The binder covers a patch of strands and loops on the biotin carboxyl carrier protein of acetyl-CoA carboxylase from Rhodobacterales, where tyrosine, proline and methionine side chains lie among charged ones. All structures are computed, and effects on binding are judged from the modelled interface rather than measured.

Target sequence: MAAPAPAAGSATEDPASHPGAVTSPMVGTVYMQAEPGAPAFVSVGTQVSEGDTLLIIEAMKTMNHIPAPRGGTVKRILIEDGAAVEYGAPLMIIE

Starting minibinder, 79 residues: GPEPRLSPRRVRFIIAWFSVQLDQAYERGDIARMERLLERARRALERMRRQGIDEEDYEEMRRIYEEYRRELERLKRAQ

Helix 1 of the binder supplies most of the starting contacts, and Arg40 in helix 2 adds a salt bridge to target Glu35. Each trial mutates the parent sequence, meaning the best design so far, and is compared with it.

## Trial 1: S19D

S19D ranks about level with the parent sequence and is not kept. In helix 1, binder Ser19 hydrogen-bonds to target Lys61, whereas aspartate rests against that lysine and forms a salt bridge. Exchanging one polar interaction for another may bring little net gain.

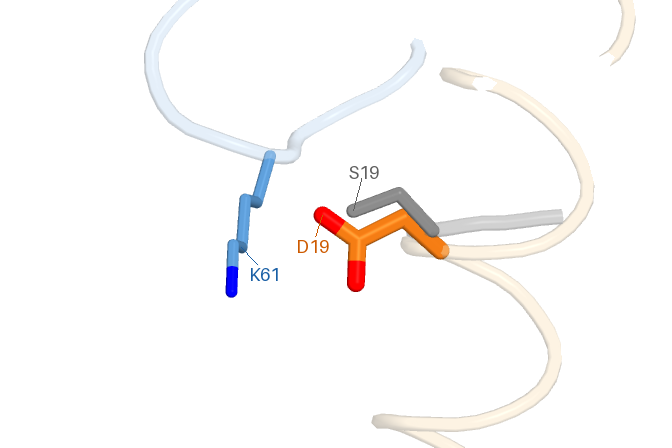
S19D beside target Lys61, with the old side chain in gray, the new one in orange and the target residue in blue. Each close-up shows one of several predicted models, with close polar atoms joined by dashes; the discussion ignores those that don't recur across predictions.

## Trial 2: F13D

F13D scores far below the parent sequence. Binder Phe13, in helix 1, lies against target Tyr31, Gln33, Glu35 and Pro36, and the mutant cannot be placed reliably. Aspartate probably sacrifices the ring's broad packing while bringing negative charge close to Glu35.

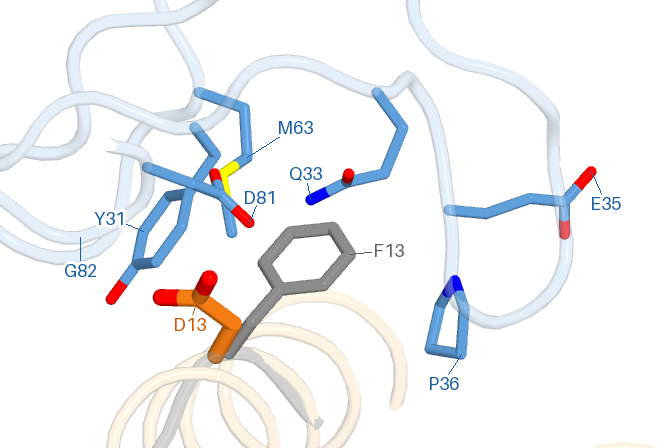
F13D overlaid on the parent pose, near target Tyr31, Gln33, Glu35 and Pro36.

## Trial 3: R12I and W17H

Together, R12I and W17H are expected to hurt greatly. In helix 1, binder Arg12 only grazes target Tyr31, but Trp17 hydrogen-bonds to the backbone of target Ala34 and contacts Glu35, Pro36 and Met63. The mutant's position is uncertain. Losing the large indole is a plausible cause, although the two mutations are not separated.

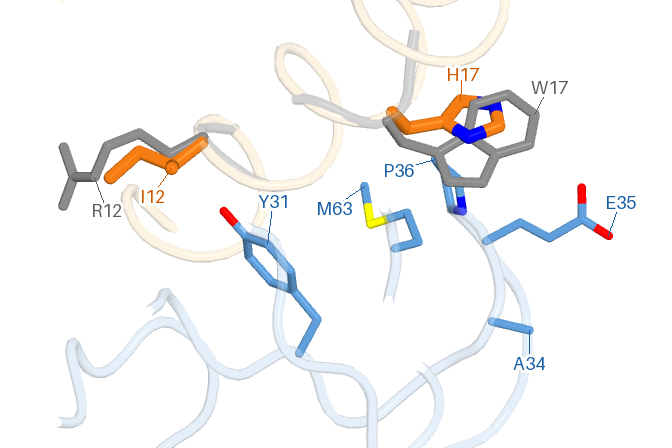
R12I and W17H overlaid on the parent pose, with target Tyr31, Ala34, Glu35, Pro36 and Met63.

## Trial 4: R9K and F13Q

With R9K and F13Q, the design ranks far lower and has no dependable binding geometry. In the parent sequence, Arg9 of helix 1 forms a salt bridge with target Glu80 and a hydrogen bond to the Asp81 backbone. Lysine retains the charge, so suspicion falls on losing the Phe13 ring, though either mutation could contribute.

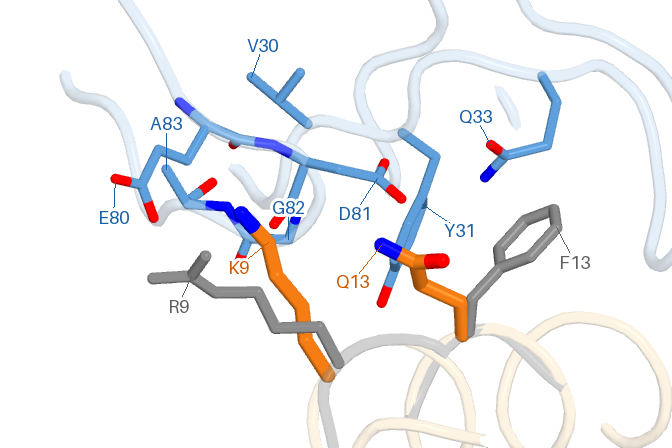
R9K and F13Q overlaid on the parent pose, near target Tyr31, Gln33, Glu80 and Asp81.

## Trial 5: R9T and F18H

R9T with F18H improves the modelled interface, and both enter the parent sequence. Binder Thr9 gives up arginine's salt bridge and hydrogen bond and sits against target Asp81. Position 18, also in helix 1, has no lasting target contact before or after. Elsewhere, binder Arg40 gains a hydrogen bond to the backbone of target Pro36. The binder may settle differently, but neither mutation can be credited alone.

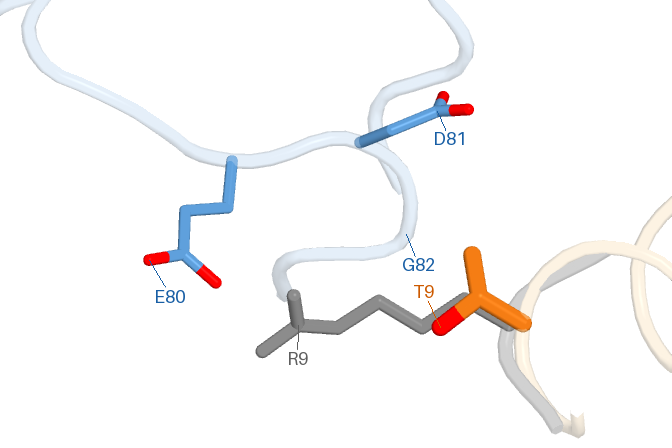
R9T beside target Glu80, Asp81 and Gly82.

## Trial 6: R10K

R10K scores above the parent sequence and is carried forward. Binder Arg10, in helix 1, makes no persistent target contact, and lysine just brushes target Asp81. Both are positively charged, and so faint a contact does not explain the gain.

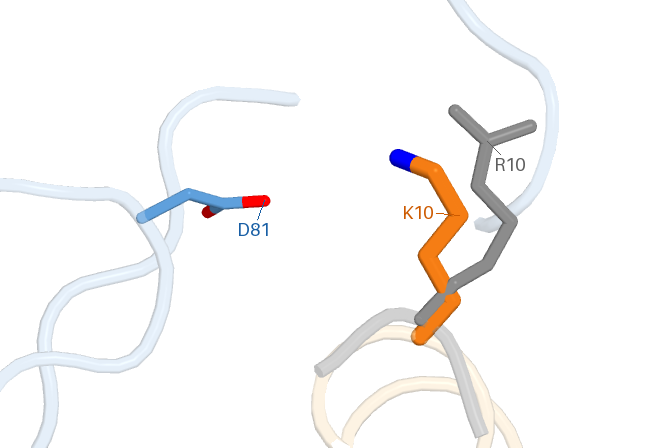
R10K beside target Asp81.

## Trial 7: W17M and S19D

Under W17M and S19D, the modelled interface deteriorates sharply, leaving no trustworthy pose. Methionine cannot reproduce the hydrogen bond from binder Trp17 to target Ala34, or its flat surface against Glu35 and Pro36. Binder Ser19 only skims target Lys61, and S19D alone was neutral earlier, so the tryptophan loss is the likelier cause.

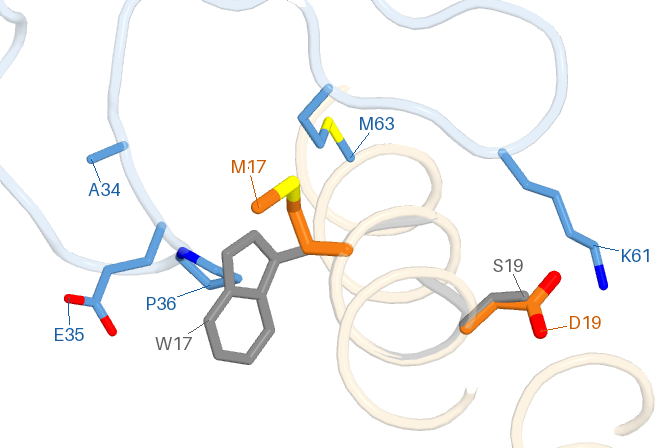
W17M and S19D overlaid on the parent pose, near target Ala34, Glu35, Pro36 and Lys61.

## Trial 8: T9Y and F13K

T9Y combined with F13K ranks far lower. Binder Thr9, next to target Asp81, becomes much bulkier, and a flexible, charged chain replaces the ring that meets target Tyr31 and Pro36. The new contacts cannot be assigned with confidence. The result fits a need for an aromatic residue at position 13, without clearing Tyr9.

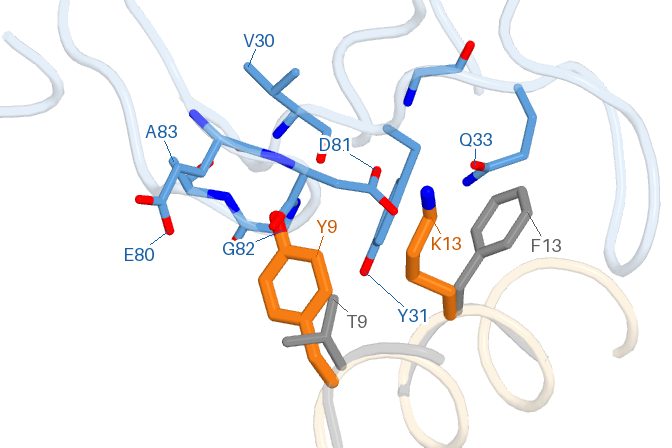
T9Y and F13K overlaid on the parent pose, near target Tyr31, Gln33, Glu80 and Asp81.

## Trial 9: F13W and S19Q

The pair F13W and S19Q is expected to hurt. Binder Trp13 keeps phenylalanine's partners and also reaches target Met63, while Gln19, like serine, hardly meets target Lys61. The larger ring may fit less comfortably, but the contacts show no clear cause.

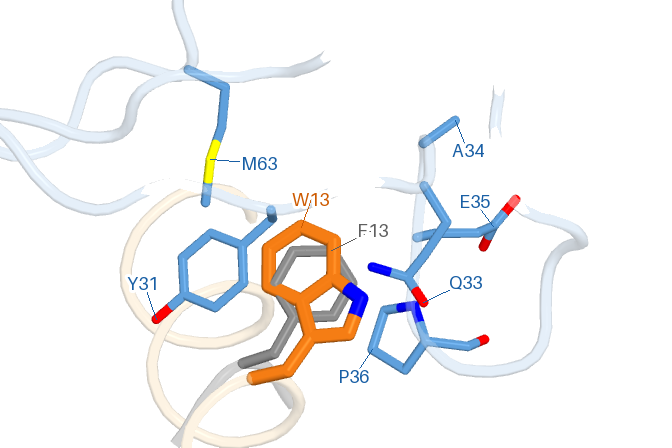
F13W among target Tyr31, Gln33, Glu35, Pro36 and Met63.

## Trial 10: A16L and V20L

A16L and V20L, both in helix 1, together score below the parent sequence. Binder Ala16 lightly touches target Tyr31 and Met63, whereas Leu16 presses against Glu58 and Met63. Binder Leu20 retains valine's contacts with target Lys61 and Met63. Crowding, or a nonpolar group beside the Glu58 carboxylate, could account for the decline.

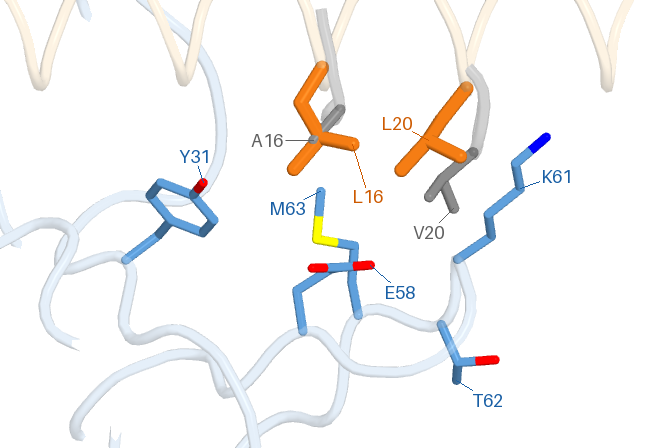
A16L and V20L near target Tyr31, Glu58, Lys61 and Met63.

## Trial 11: A16R and R40S

With A16R and R40S, the modelled interface deteriorates. Binder Arg16 gains a salt bridge to target Glu58, but Ser40 loses both the salt bridge to target Glu35 and the hydrogen bond to the Pro36 backbone. Losing this helix 2 anchor may outweigh the new charge pair.

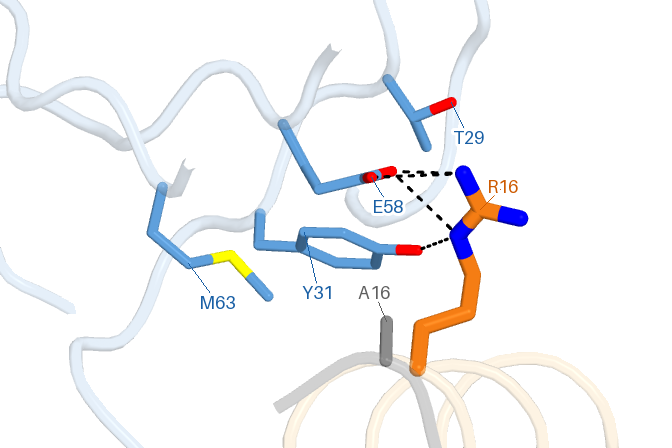
A16R near target Thr29, Tyr31, Glu58 and Met63.

## Trial 12: F13Y

F13Y ranks lower than the parent sequence. Binder Tyr13 preserves the ring's packing and adds hydrogen bonds to the backbone of target Gln33, Ala34 and Glu35, while binder Trp17 loses its bond to Ala34. The hydroxyl appears to compete with tryptophan for that backbone, showing how added hydrogen bonds can carry a cost.

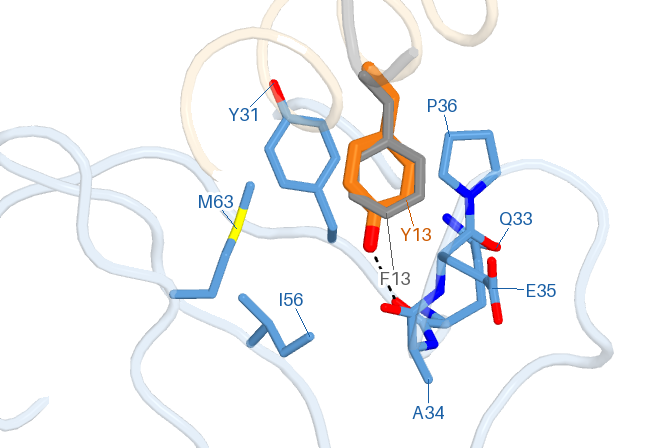
F13Y among target Tyr31, Gln33, Ala34, Glu35 and Pro36.

## Trial 13: R12M and F13Y

R12M plus F13Y scores far below the parent sequence. Binder Met12 lies against target Tyr31 and Gly82, where arginine only grazed Tyr31. Binder Tyr13 repeats its backbone hydrogen bonds and also meets target Met63, and Trp17 again loses its bond to Ala34. The steeper drop than with F13Y alone suggests that R12M adds a penalty here, which its extra packing does not explain.

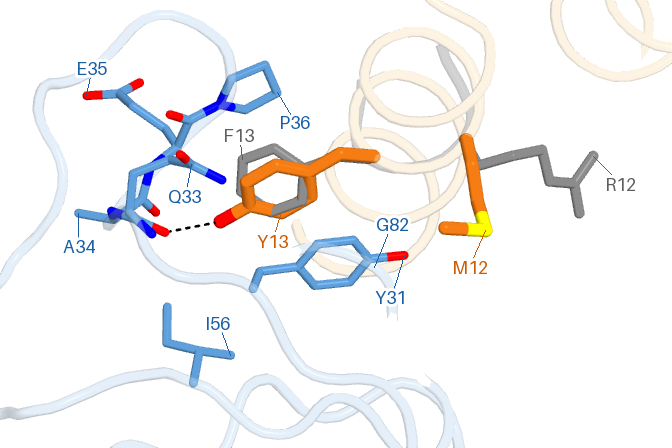
R12M and F13Y near target Tyr31, Gln33, Ala34, Glu35 and Gly82.

## Trial 14: A16R and S19D

A16R and S19D together are expected to help, and both join the parent sequence. Marginal contacts give way to salt bridges, from binder Arg16 to target Glu58 and from binder Asp19 to target Lys61. About one helical turn apart, the new residues complement the target's charges, this time with binder Arg40 intact. The earlier neutral result for S19D points to Arg16 or the combination, but A16R is never tested alone.

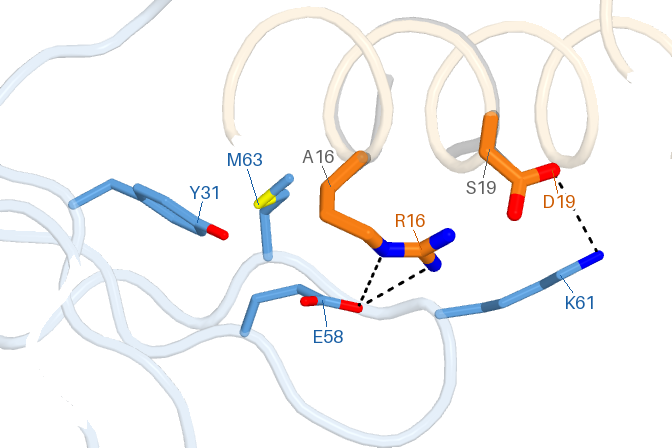
A16R and S19D with target Tyr31, Glu58, Lys61 and Met63.

## Trial 15: D23H and I64V

D23H with I64V leaves the ranking essentially unchanged, and neither is kept. In helix 1, binder His23 leans on target Lys61, which aspartate scarcely reached. Position 64, in helix 3, makes no stable target contact either way. Closer packing may merely offset the loss of negative charge near the lysine.

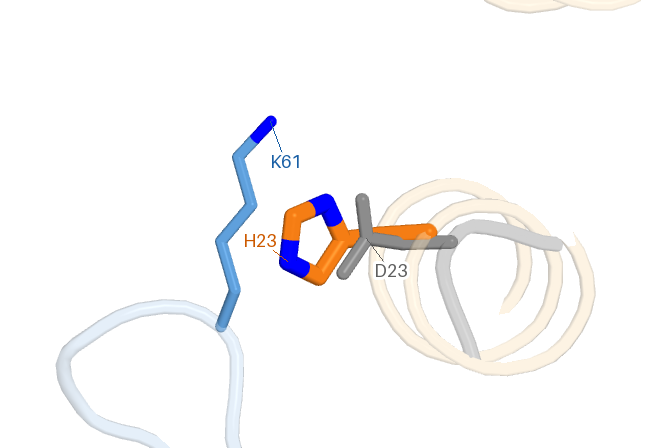
D23H beside target Lys61.

## Trial 16: D23H and E71L

D23H with E71L scores on a par with the parent sequence, which is retained. Binder His23 again settles against target Lys61, and position 71 in helix 3 has no sustained target contact as glutamate or leucine. The histidine contact again seems to add little.

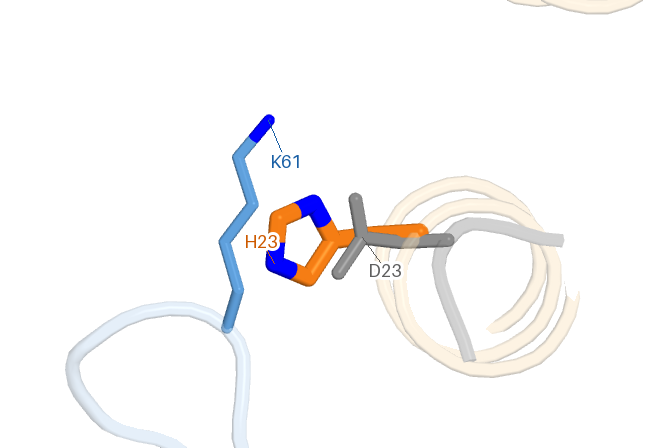
D23H next to target Lys61.

## The resulting design

The best design comes from trial 14 and carries R9T, R10K, A16R, F18H and S19D. It ranks far higher than the starting design, and its interface is predicted with confidence.

Final sequence: GPEPRLSPTKVRFIIRWHDVQLDQAYERGDIARMERLLERARRALERMRRQGIDEEDYEEMRRIYEEYRRELERLKRAQ

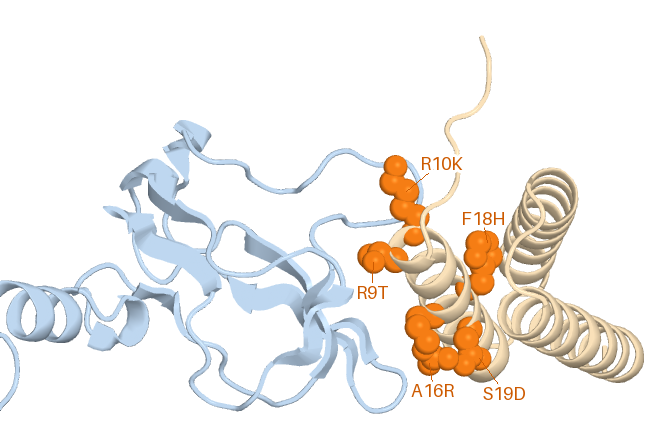
The final complex, with the target in pale blue, the binder in pale orange and side chains that differ from the start as orange spheres.

The predictions favor an aromatic core on binder helix 1: Phe13 against target Tyr31, Gln33, Glu35 and Pro36, and Trp17 donating a hydrogen bond to the target Ala34 backbone. Nonpolar residues flank this core, with binder Ile14 on target Pro36 and Val20 on Lys61 and Met63. Around it, complementary charges are favored, pairing binder Arg16, Asp19 and Arg40 with target Glu58, Lys61 and Glu35, respectively. Near target Asp81, the predictions prefer binder Lys10 and accommodate a small Thr9, introduced together with His18.

They disfavor every tested design that replaces binder Phe13 or Trp17, even with another aromatic residue, as well as those that remove Arg12 or Arg40 or put leucines at 16 and 20, although most of this evidence comes from paired mutations. Additional contacts alone are not expected to strengthen binding, particularly when they displace an existing backbone hydrogen bond.